# Edits to an antibody Fv modelled against a bacterial DndE family protein

Target, a bacterial DndE family protein: MNYLPNEIVLSVKTTHKFSYIKQKVGITPNIMARIAILKALELDLKPSNLETPESLNQKIPRDIAFGDYSDIFNFGIKEYIDNHSYTGDITELITNLIETGSYKIGNFKKYQDLETSL

Starting Fv, numbered sequentially along each chain: VH: QVQLVQSGAEVRKPGASVTVSCKTSGYDLEDSFLVWVRQAPGQGLEWMGVIEGYLGNTYFAQKFKGRVTLTRDTSTSTVFMELSSLRSDDTAIYYCARYGPDPDDDDDYFPRFFWGQGTLVTVSS VL: DIVMTQSPLSLPVTPGEAASISCRSSQSLVDSYGDTYLDWYLQKPGQSPQLLIYLLSNRHTGVPHRFSGSGSGTEFTLKISRVEAEDVGVYYCMQYRGTITFGQGTKVEIK

The predicted pose of the binder on its target:
Amino acid sequence: MNYLPNEIVLSVKTTHKFSYIKQKVGITPNIMARIAILKALELDLKPSNLETPESLNQKIPRDIAFGDYSDIFNFGIKEYIDNHSYTGDITELITNLIETGSYKIGNFKKYQDLETSL
Amino acid sequence: QVQLVQSGAEVRKPGASVTVSCKTSGYDLEDSFLVWVRQAPGQGLEWMGVIEGYLGNTYFAQKFKGRVTLTRDTSTSTVFMELSSLRSDDTAIYYCARYGPDPDDDDDYFPRFFWGQGTLVTVSS
Amino acid sequence: DIVMTQSPLSLPVTPGEAASISCRSSQSLVDSYGDTYLDWYLQKPGQSPQLLIYLLSNRHTGVPHRFSGSGSGTEFTLKISRVEAEDVGVYYCMQYRGTITFGQGTKVEIK
């Protein structure tokens, strides 16, 4: 079963955090979203409070968000859903995993800081 | 320093279209949102739409859906707003405003709006 | 859309006097992290809007400390502790929690 939605939605707060990171180190928001999801899955994080997406939220098509790694992310999301008995909306889940994972990634101004933050 | 420089004033007849450009500098256009707001003479501010600089996604106020087109050219750091099927009540000053982190503020990544100088569009018969 | 209602619409003041401008939203502007998506702008005659306060209470760089913002989830206040001649113009609140909408504006004048 494919759990990855057609479009990944970032909260307003995550949108501007990833914009800041791109400005400082050049890592694009789609890559940061992958890192945030992996961090949330690695630490088995519970989602934080949800933000309903609005007009100033960044939205990333699935193919750009996951690239050639869709199968790996699909497996990780499936395992998370099964382990937590999640029954809610999967787009909201992924938004909240990115949000929660992004808090475990510190603010950084250099590429080296990302490696130590993970 | 963030700067937004808009194209010059335009005069059009009803039924025509107009395009206003907004050239940005001091930041990477791909790192932020650019919104369009208008102000009719003696009136308040009215949001029209937004274009996201990274992927070019757009979202419009309901009043303007179907009449406004937003595009960007990242190679020239310029956003274009086209308003079609002009009416006399479209006479207004049109502003672009950038929403994104202040590149000169290393301590606060919260986004802020930075405004262009405005472009007068006059629609008269 | 979130409706923003601003009062008063006209505010004549004497220089040195305090001024207070109110804004109300039809829905809460507070997100789940406690941030309030409400800005205040001053538009001086013949100019584009200039940012005074962002995210409820943060002064933008270079804005004098006589300007302060405060509020709750739906009721907001801009205060000018001592109005100066350069403070004349139209003040707008703007919300960006949902779409983007503005208050009607408050014209501040020296009387």

All structures and outcomes described here came from computational prediction, and none was tested experimentally.

## CDR-L1, CDR-H3 and contacts near target S55

The first candidate carried light-chain Y33D. The original tyrosine lay against target K13, E99 and Y103 and hydrogen-bonded to S48 and E99. The edit was predicted to be very harmful, and no reliable complex emerged. Aspartate probably could not cover the same surface, and it would bring negative charge near target E99.

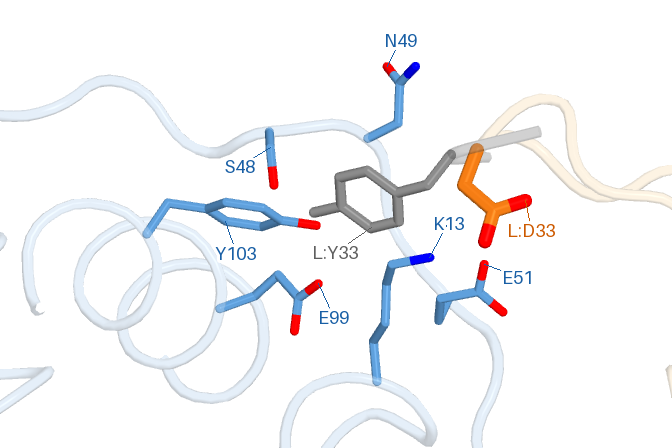
Light-chain Y33D superimposed on the baseline pose near target K13, E99 and Y103, with the old side chain gray, the new one orange and target residues blue. Each close-up shows one of several predicted models, with close polar atoms joined by dashes; some don't hold up in repeat predictions, and the text doesn't count them.

Heavy-chain P111F replaced a CDR-H3 proline resting on target H16. It was computed to be neutral. Phenylalanine reached target H16 and S19, but heavy-chain P101 lost S19 and heavy-chain Y54 lost T28, perhaps offsetting the gain.

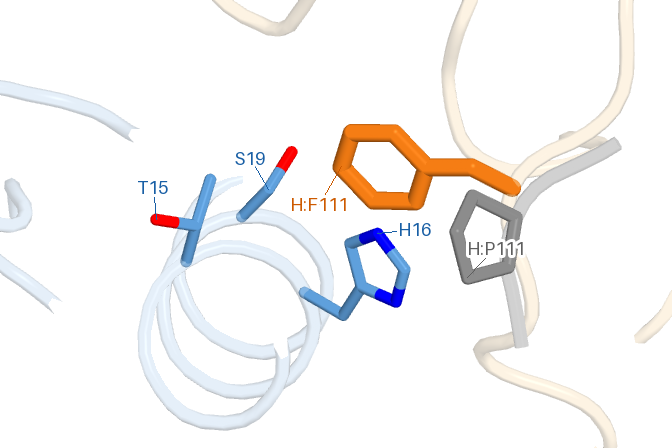
Heavy-chain P111F beside target T15, H16 and S19.

The next candidate paired heavy-chain Y59L with light-chain R97N. The tyrosine had contacted target S55, and the arginine had formed a salt bridge with target E51. Together they were predicted to be strongly deleterious, leaving the binding mode unresolved. Loss of the ring, the charge or both could have been responsible.

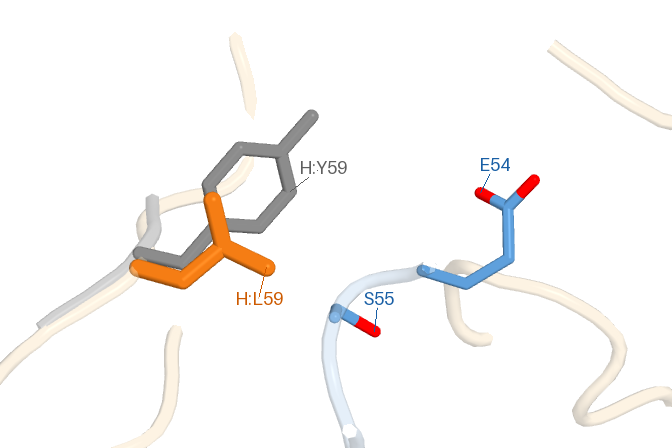
Heavy-chain Y59L overlaid on the baseline pose near target E54 and S55.

Heavy-chain E52Y changed a CDR-H2 glutamate that touched and hydrogen-bonded to target Q58. The substitution was predicted to be harmless, with no clear benefit. Tyrosine spread across target T15, L56, N57 and Q58 and bonded to the N57 backbone. However, heavy-chain F33 lost T15 and light-chain R97 lost its salt bridge, suggesting an exchange of contacts with little net gain.

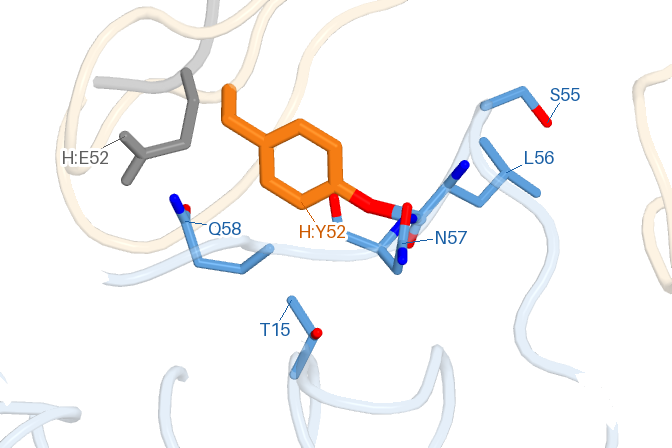
Heavy-chain E52Y with target T15 and S55 through Q58.

## CDR-L1 and the heavy-chain loops

Heavy-chain Y54D was combined with light-chain Y33V. The heavy-chain tyrosine had covered target T28 and P29 and hydrogen-bonded to N30, while the light-chain one had occupied the target K13, E99 and Y103 patch. The pair was computed to be highly unfavorable and gave no dependable pose. Removing two aromatic surfaces was a plausible cause, though their effects could not be separated.

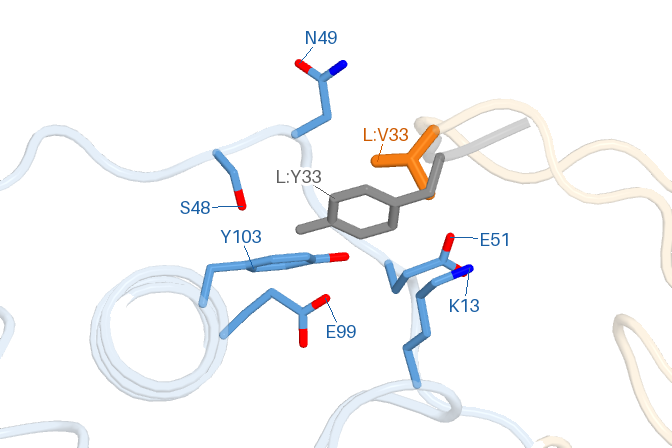
Light-chain Y33V placed on the baseline pose near target K13, E99 and Y103.

Light-chain D31R reversed a negative charge lying close to the similarly charged target E51. The predicted effect was neutral. Arginine contacted target E51 and P53 and hydrogen-bonded to the E51 backbone, but formed no salt bridge. The original repulsion may have cost little.

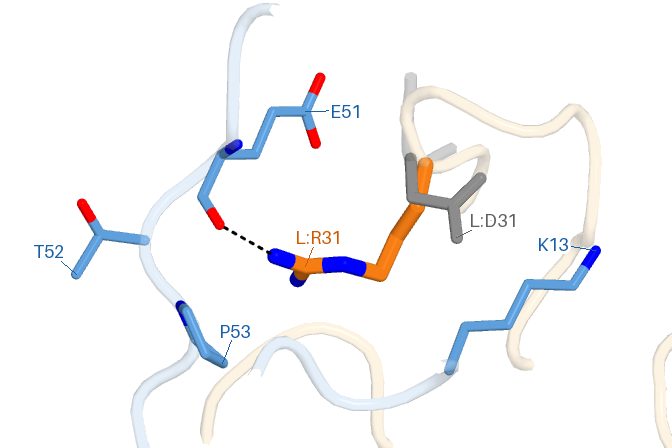
Light-chain D31R among target K13, E51, T52 and P53.

In CDR-H1, heavy-chain D28R and F33L were introduced together. The aspartate had paired with target K22, and the phenylalanine had lain against target T15, L56, N57 and Q58. This candidate was predicted to be severely harmful and could not be placed with confidence. Arginine might have repelled the target lysine, and leucine might have filled the ring's space poorly.

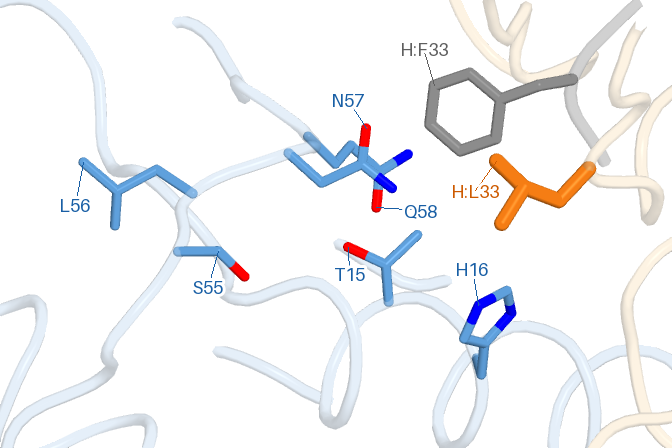
Heavy-chain F33L near target T15, H16 and S55 through Q58.

Heavy-chain F110D removed a CDR-H3 ring that leaned on target K13. The computed result was essentially unchanged. Aspartate made no persistent target contact, despite its charge being complementary to lysine, so the ring had probably contributed little.

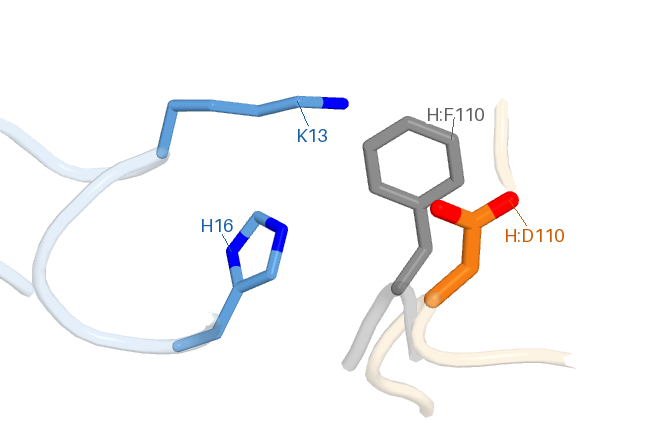
Heavy-chain F110D with target K13 and H16.

Light-chain Y33W enlarged the residue that covered target K13, E99 and Y103 and bonded to S48 and E99. It was predicted to be harmless. Tryptophan retained all of these interactions except the bond to target S48. Alongside the aspartate result, this suggested that a large ring, possibly with a hydrogen-bond donor, mattered more than the tyrosine hydroxyl itself.

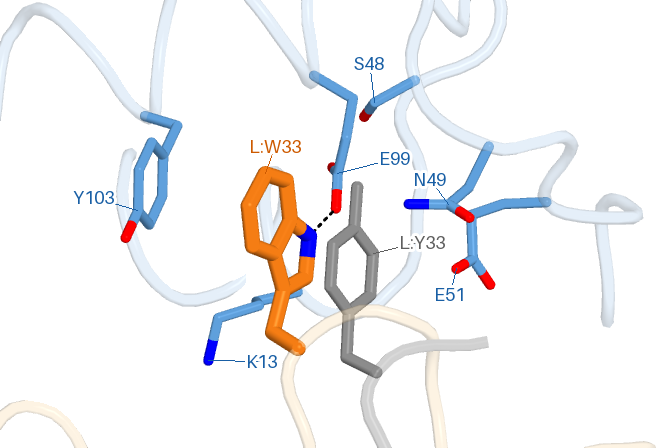
Light-chain Y33W against target K13, E99 and Y103.

## CDR-H2, CDR-H3 and CDR-L3

Heavy-chain Y54G and light-chain Y96E replaced tyrosines contacting target T28, P29 and N30, and target L56, respectively. The combination was computed to be very unfavorable, with no credible docked structure. Glycine offered no side chain for packing and glutamate was a poor partner for leucine, so either could have contributed.

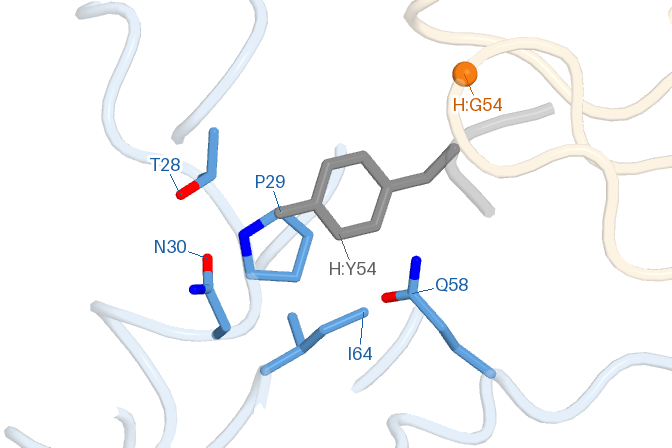
Heavy-chain Y54G superimposed on the baseline pose near target T28, P29 and N30.

Heavy-chain Y109R and F110G exchanged adjacent CDR-H3 aromatics. The tyrosine had touched target K17, Y20 and N107, and the phenylalanine target K13. The pair was predicted to be beneficial and became the baseline. Arginine held no stable target contact, and glycine only grazed target H16. Nearby, heavy-chain D108 gained a hydrogen bond to target H16, heavy-chain P101 reached Q23, and heavy-chain D105 bonded through its backbone to K24, although heavy-chain D106 lost its K24 salt bridge. The loop may have settled better without the rings, but neither edit could be credited alone.

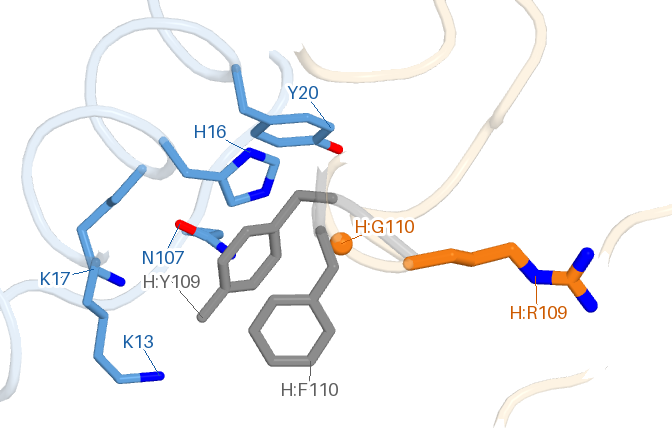
Heavy-chain Y109R and F110G near target K13, H16, K17, Y20 and N107.

Heavy-chain Y54K was then paired with light-chain G98S. In this baseline the tyrosine only brushed target N30, Q58 and I64, while the glycine backbone hydrogen-bonded to target S55. The prediction was strongly deleterious, and the complex was poorly defined. Those sparse contacts did not explain so large an effect.

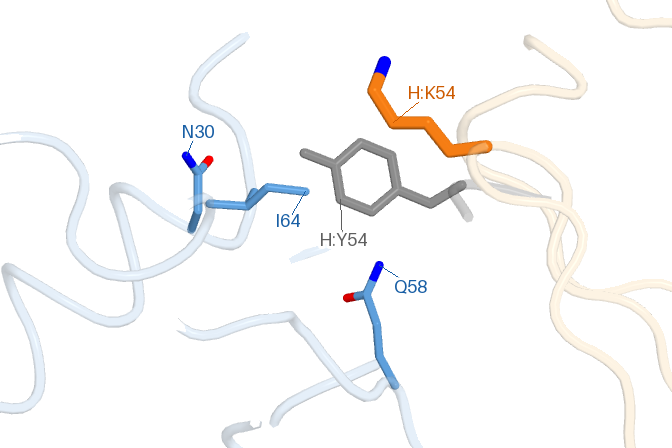
Heavy-chain Y54K overlaid on the baseline pose near target N30, Q58 and I64.

The following candidate carried heavy-chain D108E and G110P. The aspartate had contacted target H16 and Y20 and hydrogen-bonded to both and to N107, whereas the glycine scarcely met H16. These edits were computed to be neutral. Glutamate added a salt bridge to target K17 and kept the N107 bond, but lost the bonds to H16 and Y20, a seemingly even trade. Proline remained marginal to the interface.

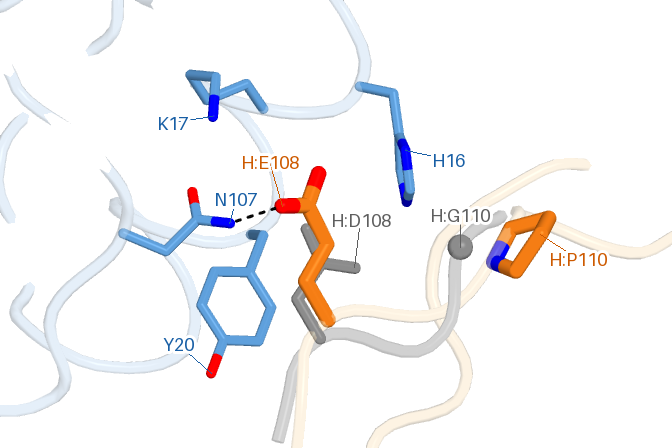
Heavy-chain D108E and G110P beside target H16, K17, Y20 and N107.

Light-chain G98K added a long, basic side chain to the CDR-L3 position whose backbone bonded to target S55. It was predicted to be helpful and was carried forward. Lysine made only slight contact with target T52, and the S55 bond disappeared along with a few hydrogen bonds elsewhere. Heavy-chain D106 gained a salt bridge to target K109. Attraction to the nearby target E51 and E54 may have helped, but no direct contact established this.

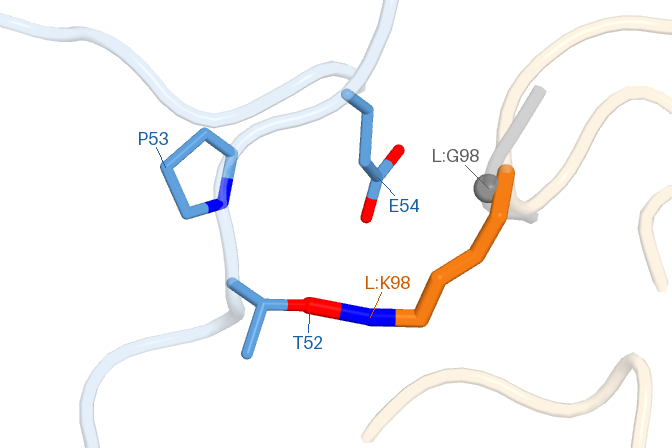
Light-chain G98K near target T52, P53 and E54.

Heavy-chain R109W restored an aromatic where arginine had no lasting target contact. The edit was computed to be markedly unfavorable. Tryptophan nevertheless packed against target Y20, N107 and F108 and hydrogen-bonded to Y20. Contacts shifted elsewhere: heavy-chain D106 regained target K24, while heavy-chain P101 lost Q23 and the bonds from heavy-chain D105 to K24 and heavy-chain N57 to K59 disappeared. A ring here may have displaced the loop from its preferred arrangement.

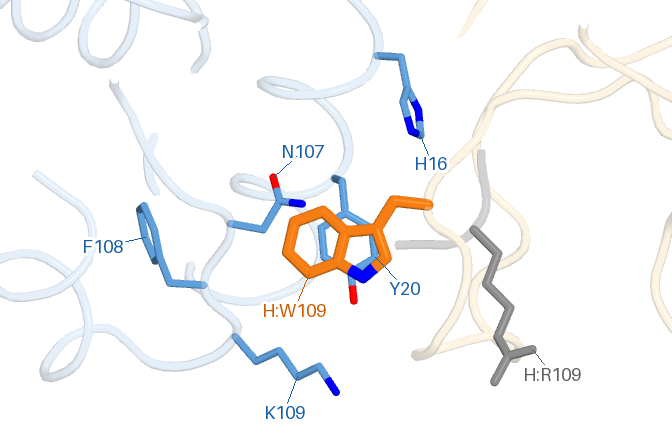
Heavy-chain R109W with target H16, Y20, N107, F108 and K109.

Heavy-chain E52N shortened and neutralized the side chain that touched and bonded to target Q58. No appreciable change was predicted. Asparagine kept that hydrogen bond, and heavy-chain N57 switched from the target K59 backbone to Q58. As with tyrosine, the result suggested that this position did not need a charge.

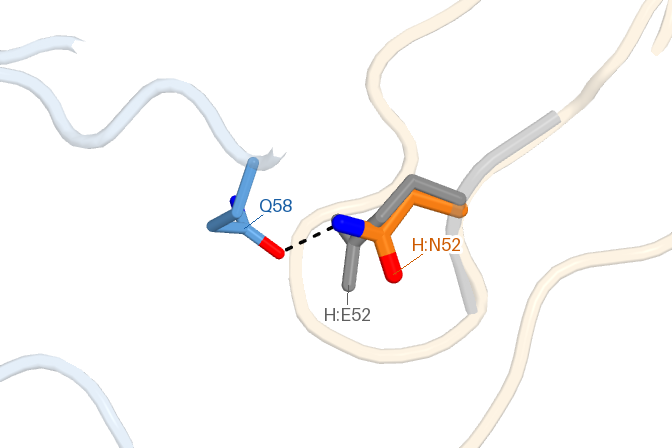
Heavy-chain E52N beside target Q58.

## The whole interface

The best design combined heavy-chain Y109R and F110G with light-chain G98K. It was predicted to be far more favorable than the start, with moderate confidence in its interface.

Final sequence: VH: QVQLVQSGAEVRKPGASVTVSCKTSGYDLEDSFLVWVRQAPGQGLEWMGVIEGYLGNTYFAQKFKGRVTLTRDTSTSTVFMELSSLRSDDTAIYYCARYGPDPDDDDDRGPRFFWGQGTLVTVSS VL: DIVMTQSPLSLPVTPGEAASISCRSSQSLVDSYGDTYLDWYLQKPGQSPQLLIYLLSNRHTGVPHRFSGSGSGTEFTLKISRVEAEDVGVYYCMQYRKTITFGQGTKVEIK

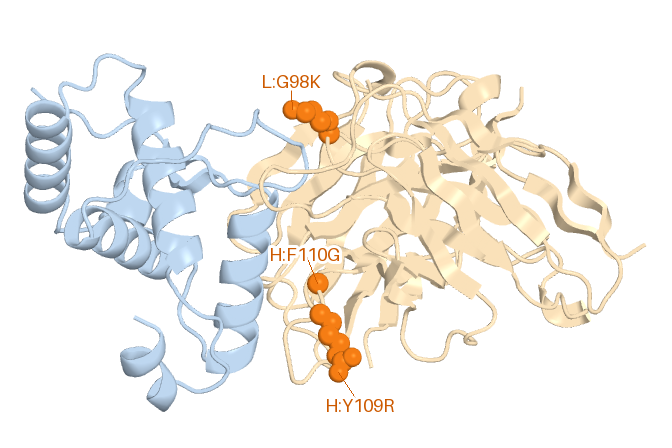
The final complex, with the target pale blue, the binder pale orange and the changed side chains as orange spheres.

The predictions favored a large aromatic at light-chain 33, covering target K13 and Y103 and donating a hydrogen bond to E99. They also supported keeping heavy-chain F33 and light-chain Y96 against target L56, heavy-chain Y54 against T28 and P29, and heavy-chain Y59 against S55, although these were changed only in paired edits. The same caution applied to the salt bridges from heavy-chain D28 to target K22 and light-chain R97 to target E51.

In the final CDR-H3, heavy-chain P101 and D108 lay against target H16 and Y20, and heavy-chain D106 and D107 paired with target K109. The predictions preferred arginine with glycine at heavy-chain 109 and 110, and lysine at light-chain 98, despite their minimal direct contact. Heavy-chain 52, 110 and 111 and light-chain 31 tolerated the alternatives tried. The computed results argued against aspartate at light-chain 33, tryptophan at heavy-chain 109, and judging an edit by its added contacts alone.